Recognition of a DUF721 domain-containing protein by an antibody Fv

The surface covered by this antibody fragment was a largely helical face of a DUF721 domain-containing protein, where aromatic and aliphatic side chains lay among charged ones. All structures and binding effects described here were computed, not measured, and may be mistaken.

Target sequence: MLSGFKSIKEVFENEPKLRGIRSVVKESLAVYDFFIIFPEFKKAVIPQKVEKKRLFLKIENPVWRNELKFKETEIVKKINSHFKTEIIKWIKFIS

Starting design: VH: EVQLLESGGGLVQPGGSLRLSCAASGFTFDDLYMNWVRQAPGKGLEWVSSIITKSGITYYADSLKGRFTISRDNSKNTLYLQMNSLRAEDTAVYYCARDLYGALDIWGQGTLVTVSS VL: QSVLTQPPSASGTPGQRVTISCTGTSSDIGVVNLISWYQQLPGTAPKLLIYGNILRPSGVPNRFSGSKSGTSASLAISGLRSEDFADYYCGTFDPGKMRVVFGGGTRLEIK

Folding the sequences together gives this model.
């Protein structure tokens, strides 16, 4: 346990001063933890941002981009399960 | 108490190699980012490399041009930096740091690497 | 490429308030989401002062505060003390390159 640092999960749940920051922190978590959740995507996918619960994924290879579009629901569920809350609803696949 | 302790620094000639170690105590390498950050004498902080401890995925500053390799041994709670083809501009204090969502919350004391003829 | 710009120096007298700025200058990304601030006392390793733009770790006095507006962030130090003489760095995570970026640092002198 960090005596001088609260976990990001504790920040989300317990600090009243952080209401506006909570939204910004949630968006960052999906991008920051993306390769912790999906190590298999390291060479194919670049997470960009989350905006209004939409995660933007840059995928230059069109075969990968098309294949992952069919897995959108699975990807969203795995992300939200990792955080134990709904932080995204959709994915925007861009090139 | 959470601590990071670097070792392996020293004097080396240009073109030489060194391997730095960073021993962690008070926490385990579960599934997080660990970082190397360096600071040349009288200069600012420069990020060098990161690794995701569970998957082993690595990231490097562009300036290194493939000369450095970050790794870890999760069973020993130890982070490593293999530095090859060393140059004078690599002279710096090298810190390891724990990363929690982009914040480097725990730093080691640093180990000095001097690259000189 | 993300670049964080800080003034190279700042100064104040004991008891005063000083601010140190951190501005993103990258065309791809600026100082966008989570800014951290680090204090480095002479001859020591950096220490985390502020994370998540405004949060203080346990043990950091509340006279240190962070703020963020757009692509710019600030560290404010009120009630300056002689022990606040240090270098101060901002840092952020660049999601486009999956890398950590630091500002150039600001040397704070107490007159």
């Amino acid at each position: 346990m960090l005596s001088g640092f609260k976990s990001i999960k504790e920040v989300f749940e317990n600090e009243p001063k952080l209401r506006g920051i909570r939204s910004v922190v949630k968006e960052s978590l999906a991008v920051y933890d993306f390769f912790i959740i999906f190590p298999e995507f390291k060479k194919a996918v670049i997470p960009q941002k989350v905006e209004k619960k939409r995660l933007f994924l840059k995928i230059e290879n069109p075969v990968w981009r098309n294949e992952l579009k069919f897995k959108e629901t699975e990807i969203v569920k795995k992300i939200n399960s990792h955080f134990k809350t709904e932080i995204i609803k959709w994915i925007k696949f861009i090139s | 108490e959470v601590q990071l302790l670097e070792s392996g620094g020293g004097l080396v000639q240009p073109g030489g190699s060194l391997r730095l170690s960073c021993a962690a105590s008070g926490f385990t390498f579960d599934d997080l980012y660990m970082n190397w950050v360096r600071q040349a004498p009288g200069k600012g902080l420069e990020w060098v490399s990161s690794i995701i401890t569970k998957s082993g995925i690595t990231y490097y500053a562009d300036s290194l041009k493939g000369r450095f390799t970050i790794s870890r041994d999760n069973s020993k709670n130890t982070l490593y930096l293999q530095m090859n083809s060393l140059r004078a501009e690599d002279t710096a204090v090298y810190y390891c740091a724990r990363d929690l969502y982009g914040a480097l919350d725990i730093w080691g004391q640093g180990t000095l690497v001097t690259v000189s003829s | 490429q993300s670049v964080l710009t800080q003034p190279p120096s700042a100064s104040g007298t004991p008891g005063q308030r000083v601010t140190i700025s951190c501005t993103g200058t990258s065309s791809d990304i600026g100082v966008v989401n989570l800014i951290s601030w680090y204090q480095q006392l002479p001859g020591t390793a950096p220490k985390l002062l502020i994370y998540g733009n405004i949060l203080r770790p346990s043990g950091v006095p509340n006279r240190f505060s962070g703020s963020k507006s757009g692509t710019s962030a600030s560290l404010a130090i009120s009630g300056l003390r002689s022990e606040d003489f240090a270098d101060y760095y901002c840092g952020t995570f660049d999601p486009g390159k999956m890398r950590v970026v630091f500002g150039g640092g600001t040397r704070l002198e107490i007159k």

Binder residues carry the prefix VH or VL, and unprefixed residues belong to the target. Numbering is sequential along each chain and follows no antibody scheme. Each variant was made from the current lead, initially the starting design.

1. VH D99N + VL V31G + VL P57A replaced three residues that had no stable hold on the target. Following these substitutions, predicted binding was essentially unaltered, and the starting design was kept. The new residues made no consistent contact either. The pose shifted and VH Y101 lost its contacts with Y32 and D33, apparently at little net cost.

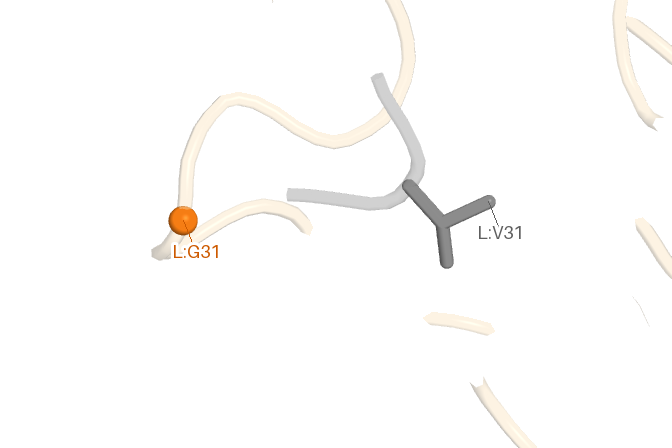
VL V31G, with the old binder laid onto the new pose, the old side chain gray and the new one orange; target residues, blue in close-ups, were too distant to draw. Dashes in these pictures mark polar contacts in a single prediction; the text follows the consensus of the predictions, so the two can differ.

2. VH D31T + VL L34P + VL F93M altered residues that touched I36, V25 and Y32, respectively. Once these substitutions were made, the modelled interaction was severely undermined. No reliable pose emerged, but proline may have distorted CDR-L1 while methionine removed an aromatic partner for Y32.

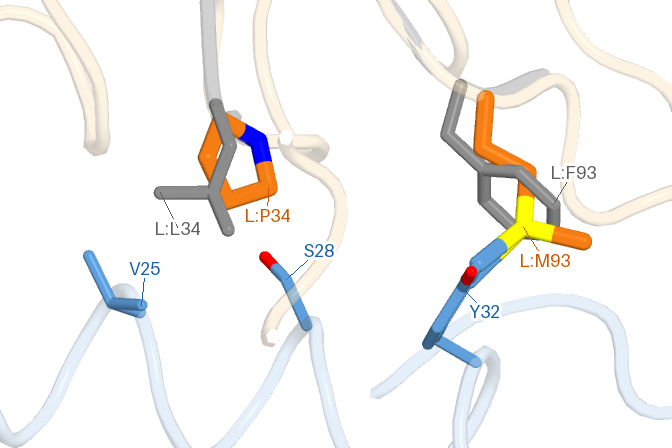
VL L34P + VL F93M, with target V25, S28 and Y32.

3. VH L100M + VH Y101W + VH G102D changed CDR-H3, where the leucine met F5, the glycine grazed Y32, and the tyrosine lay against L29, Y32 and its hydrogen-bond partner D33. Relative to the current lead, predicted affinity was sharply lowered. The binder could not be placed with confidence; a larger ring and a new carboxylate may have crowded the loop.

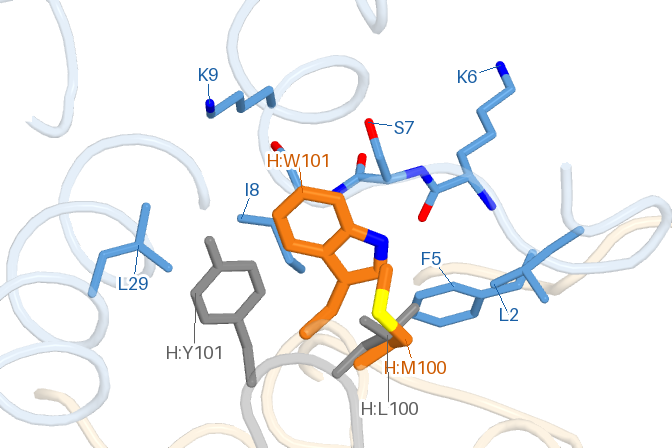
VH Y101W + VH L100M laid onto the earlier pose, with target residues including F5, I8, K9 and L29.

4. VH Y101D + VL R56Y replaced the same tyrosine and an arginine near the like charge of K17. According to the prediction, this variant bound far worse than the current lead. Its pose was uncertain. Exchanging an aromatic ring for a short acid near D33 plausibly outweighed any relief of repulsion at K17.

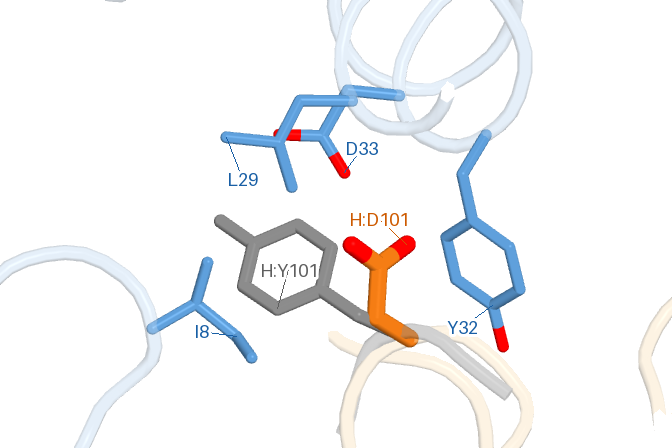
VH Y101D laid onto the earlier pose, with target I8, L29, Y32 and D33.

5. VH D31N + VH L104M changed an aspartate resting on I36 and a leucine without regular target contact. Following these substitutions, the complex was predicted to be more stable, and the variant became the current lead. VH N31 added a hydrogen bond to the I36 backbone, although bonds to K42 and D33 were lost elsewhere. An amide can donate a hydrogen bond where a carboxylate cannot, which may explain the gain, but VH M104 could have helped indirectly.

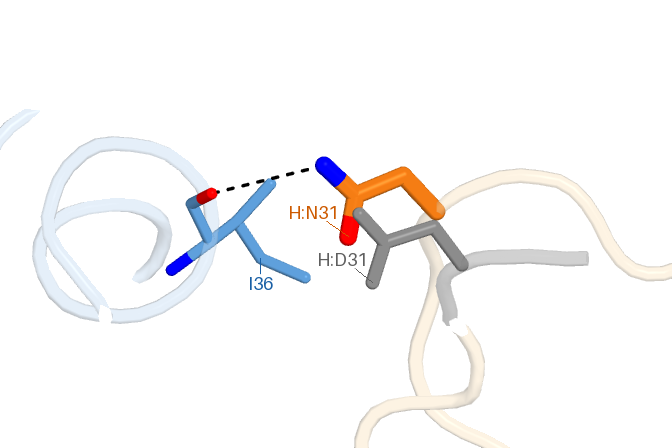
VH D31N, with target I36.

6. VH N31W + VH D99Y + VL M98F replaced that amide, an aspartate now hydrogen-bonded to Y32, and a methionine touching F35. In the computational screen, the combination was predicted to weaken binding greatly. No dependable pose remained, perhaps because three bulky rings had entered sites that included two hydrogen bonds.

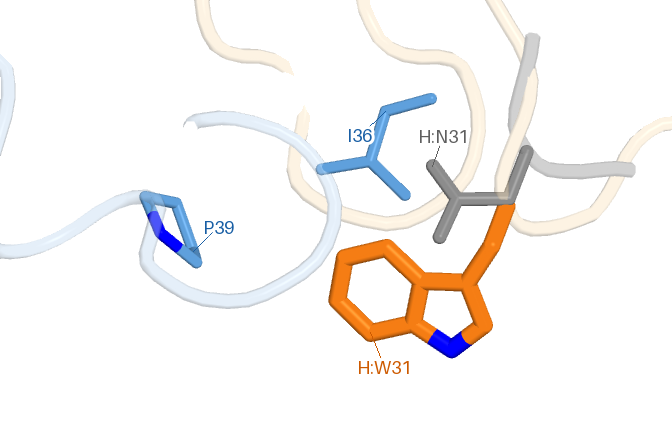
VH N31W, with target I36 and P39.

7. VH G102A + VL I54V + VL M98Q changed a glycine skimming L29 and Y32, an isoleucine against I21, and the methionine on F35. Following these substitutions, predicted binding was greatly enhanced, and all three were carried forward. VH A102 rested on Y32, VL V54 retained I21, and VL Q98 only brushed F35. Additional VL contacts reached G4, F5 and I8. The alanine methyl may have filled a small gap, although its contribution was not isolated.

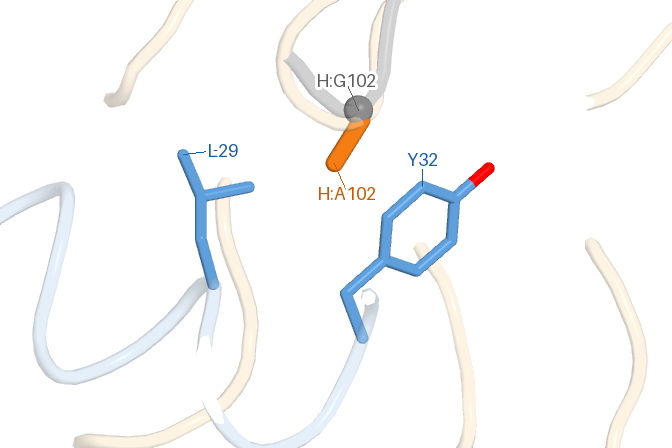
VH G102A, with target L29 and Y32.

8. VH Y101N + VH D105M + VL Q98V removed a tyrosine that now sat among I8, K9, F12 and L29 and hydrogen-bonded to E13. The aspartate touched I8, and the glutamine grazed F35. Once these substitutions were made, the computed interaction was badly undermined. In a shifted pose, VH N101 bonded to the K6 and I8 backbone, VH M105 met F5, and VL V98 met F35. These contacts apparently could not replace the ring's broad packing.

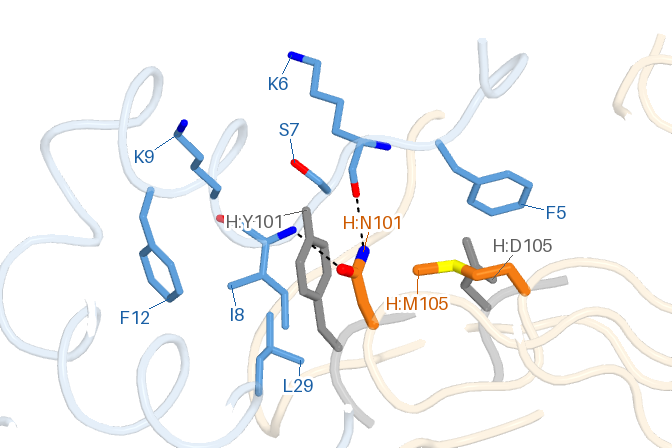
VH Y101N + VH D105M, with target residues including F5, K6, I8, F12 and L29.

9. VH Y101R + VL P95T exchanged that tyrosine and a proline lying against V31. Relative to the current lead, expected affinity was lowered. VL T95 retained V31, but the binder shifted, with VH R101 meeting F5 and other CDR-H3 residues leaving I8. A flexible cation probably suited the largely nonpolar tyrosine site poorly.

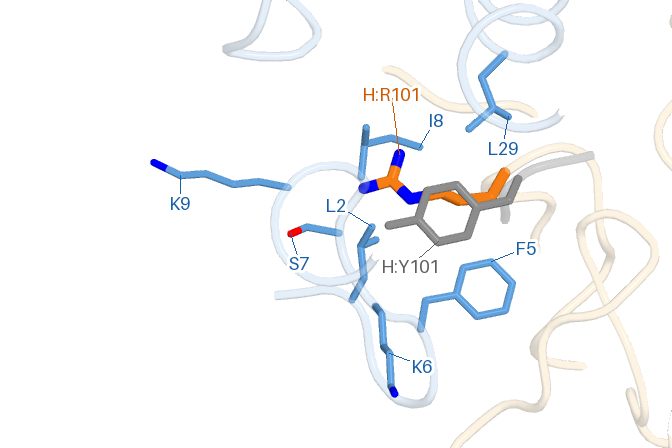
VH Y101R, with target residues including F5, I8, K9 and L29.

10. VL D28N + VL V31R + VL V32F changed CDR-L1. The aspartate had no lasting contact, VL V31 grazed S28 and V50, and VL V32 touched K49. According to the prediction, this variant bound better than the current lead, which it replaced. VL R31 lay along K49, VL F32 covered S28 and V31, and VL N33 gained a backbone hydrogen bond to S28. Fuller coverage of the helix was a likely cause, though the substitutions were not tested separately.

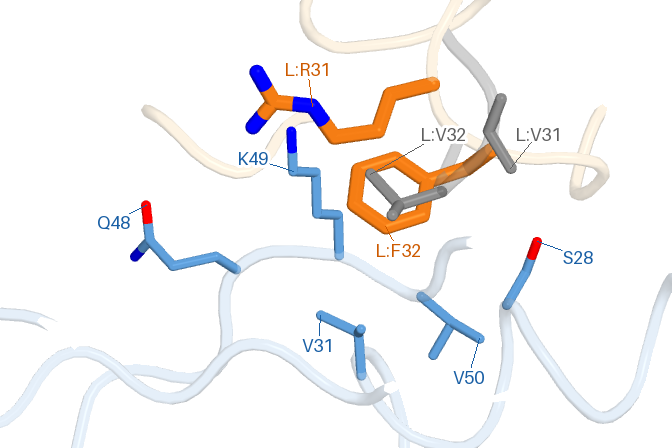
VL V32F + VL V31R, with target S28, V31, Q48, K49 and V50.

11. VH D99R + VL N33Y replaced the aspartate bonded to Y32 and the asparagine engaging V24 and S28. Following these substitutions, the modelled complex was less stable. VH R99 formed a salt bridge with D33 and bonded to the Y32 backbone, but VH Y33 lost its hold on Y32, which VL Y33 scarcely reached. The new interactions seemingly displaced more useful ones.

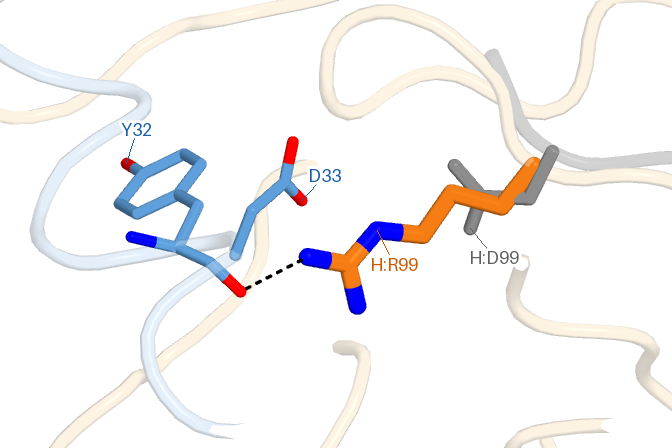
VH D99R, with target Y32 and D33.

12. VH L32F + VH I52M + VH R98K altered a leucine grazing I36, an isoleucine spanning F35 and I36, and an arginine without persistent contact. In the computational screen, this set was predicted to weaken binding markedly. VH M52 kept only I36, and hydrogen bonds to the Y32 and I36 backbone disappeared, although VH Y33 gained one to D33. The loops may have fitted the helix less closely.

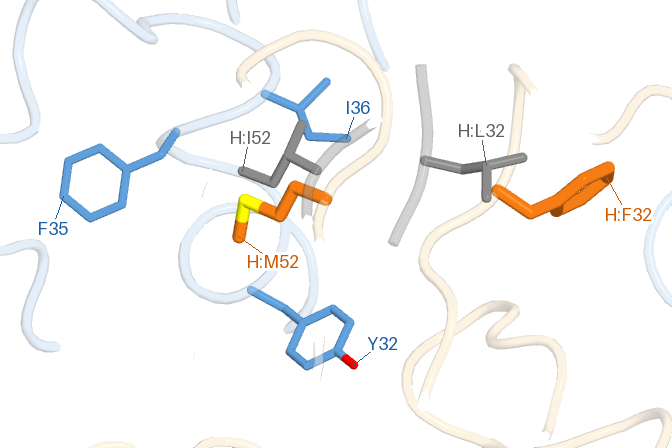
VH I52M + VH L32F, with target Y32, F35 and I36.

13. VH R98Y + VH Y101K + VL N33P replaced the same arginine, the tyrosine bonded to E13, and the asparagine beside V24 and S28. Following these substitutions, predicted binding was reduced. The pose shifted, and VH Y98 reached F5. VH K101 retained I8, F12 and L29 but lost K9 and E13, while VL P33 only skimmed S28. The missing hydrogen bonds probably contributed.

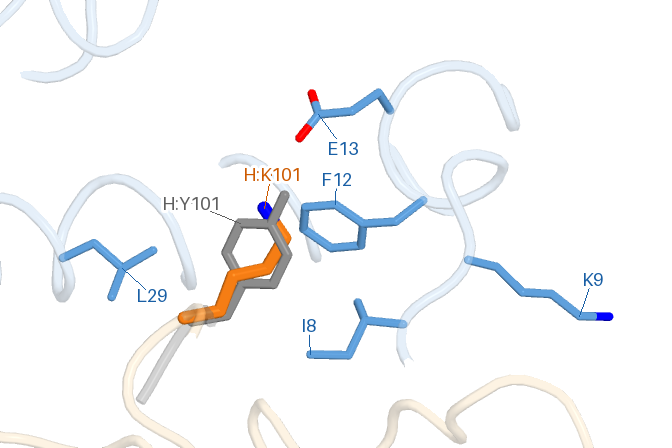
VH Y101K, with target I8, K9, F12, E13 and L29.

14. VL L34F + VL Y51Q + VL S58T changed a leucine against S28, L29 and Y32, a framework tyrosine on I8 and F12, and a serine touching F5 and bonded to the K6 backbone. Once these substitutions were made, the predicted interaction was undermined. VL F34 kept the leucine's partners, but VL Q51 lost F12 and VL T58 lost F5 and the backbone bond. Several small losses may have accumulated.

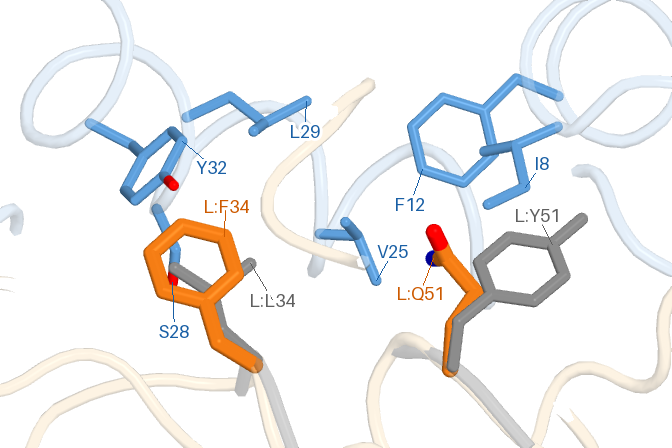
VL L34F + VL Y51Q, with target I8, F12, V25, S28, L29 and Y32.

15. VH D99E + VL L34Y enlarged the aspartate bonded to Y32 and the leucine against S28, L29 and Y32. Relative to the current lead, computed affinity was steeply lowered. With no trustworthy pose to inspect, crowding around Y32 was only a plausible explanation.

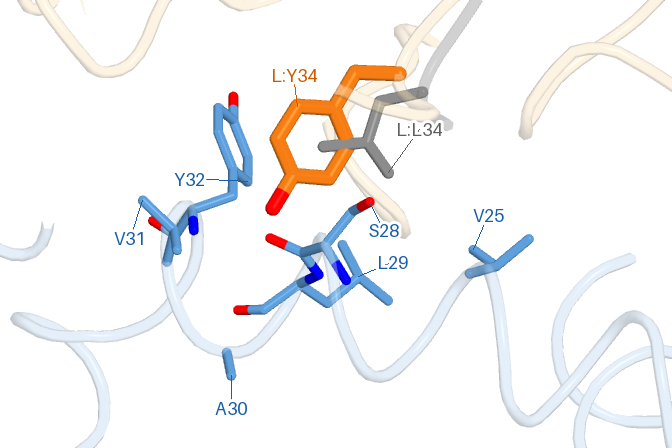
VL L34Y laid onto the earlier pose, with target residues including V25, S28, L29 and Y32.

16. VH Y101L + VL N28D + VL R31G replaced the tyrosine among I8, K9, F12, E13 and L29, an asparagine lacking regular contact, and the arginine along K49. According to the prediction, this variant bound much worse than the current lead. The pose moved, VH L101 reached only I8 and F12, and VL G31 lost K49. Hydrophobicity alone seemed insufficient at VH position 101, although the CDR-L1 changes may have shared responsibility.

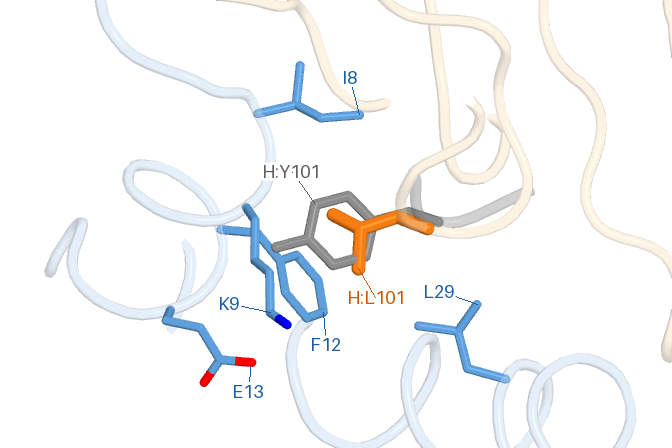
VH Y101L, with target I8, K9, F12, E13 and L29.

17. VH Y33F + VH D105N + VL S58A changed a tyrosine touching Y32 and I36, the aspartate on I8, and the serine beside F5 and K6. Following these substitutions, the complex was predicted to be far less stable. No convincing pose was found. The two deleted hydroxyls had bonded to the Y32 and K6 backbone, suggesting that they helped position the binder.

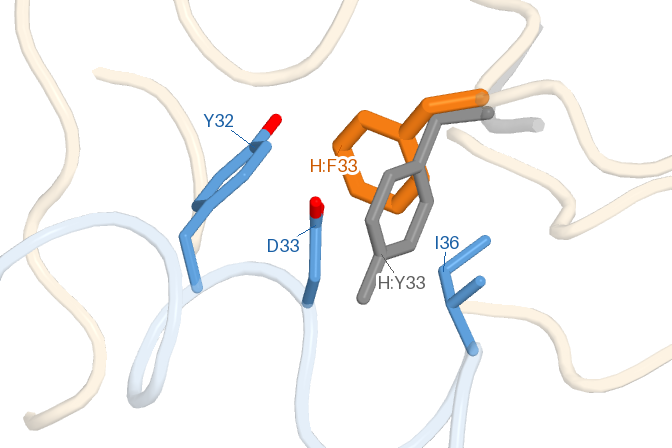
VH Y33F laid onto the earlier pose, with target Y32, D33 and I36.

The best design overall was variant 10, which carried VH D31N + VH G102A + VH L104M + VL D28N + VL V31R + VL V32F + VL I54V + VL M98Q. It was predicted to bind far better than the starting design, through a confidently modelled interface.

Final design: VH: EVQLLESGGGLVQPGGSLRLSCAASGFTFDNLYMNWVRQAPGKGLEWVSSIITKSGITYYADSLKGRFTISRDNSKNTLYLQMNSLRAEDTAVYYCARDLYAAMDIWGQGTLVTVSS VL: QSVLTQPPSASGTPGQRVTISCTGTSSNIGRFNLISWYQQLPGTAPKLLIYGNVLRPSGVPNRFSGSKSGTSASLAISGLRSEDFADYYCGTFDPGKQRVVFGGGTRLEIK

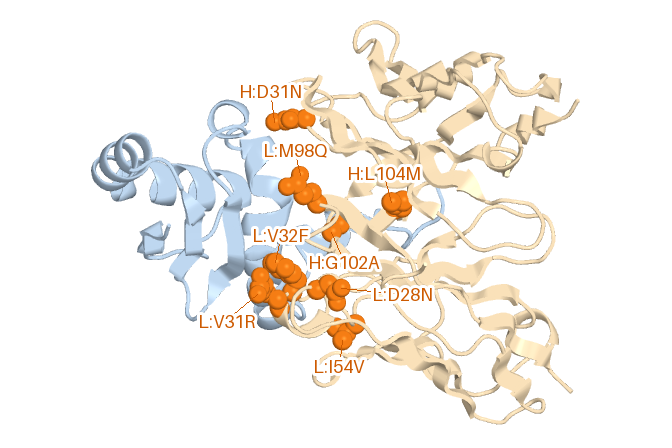
The whole final complex, with the target pale blue, the binder pale orange, and side chains that differ from the start as orange spheres.

For this target, the predictions favored a tyrosine at VH position 101, combining broad packing against I8, K9, F12 and L29 with a hydrogen bond to E13. Around Y32 they favored modestly sized side chains at VH D99, VH A102 and VL L34, alongside aromatic VH Y33 and VL F93. Nonpolar coverage extended through VH I52 on F35 and I36, VL F32 on S28 and V31, and VL Y51 on I8 and F12. The amide of VH N31 and the hydroxyls of VH Y33 and VL S58 held the target backbone.

The predictions disfavored variants that replaced VH Y101, enlarged VH D99 or VL L34, put proline into CDR-L1, or removed those backbone-binding groups. Because every variant combined substitutions, each preference at a single position remained an inference.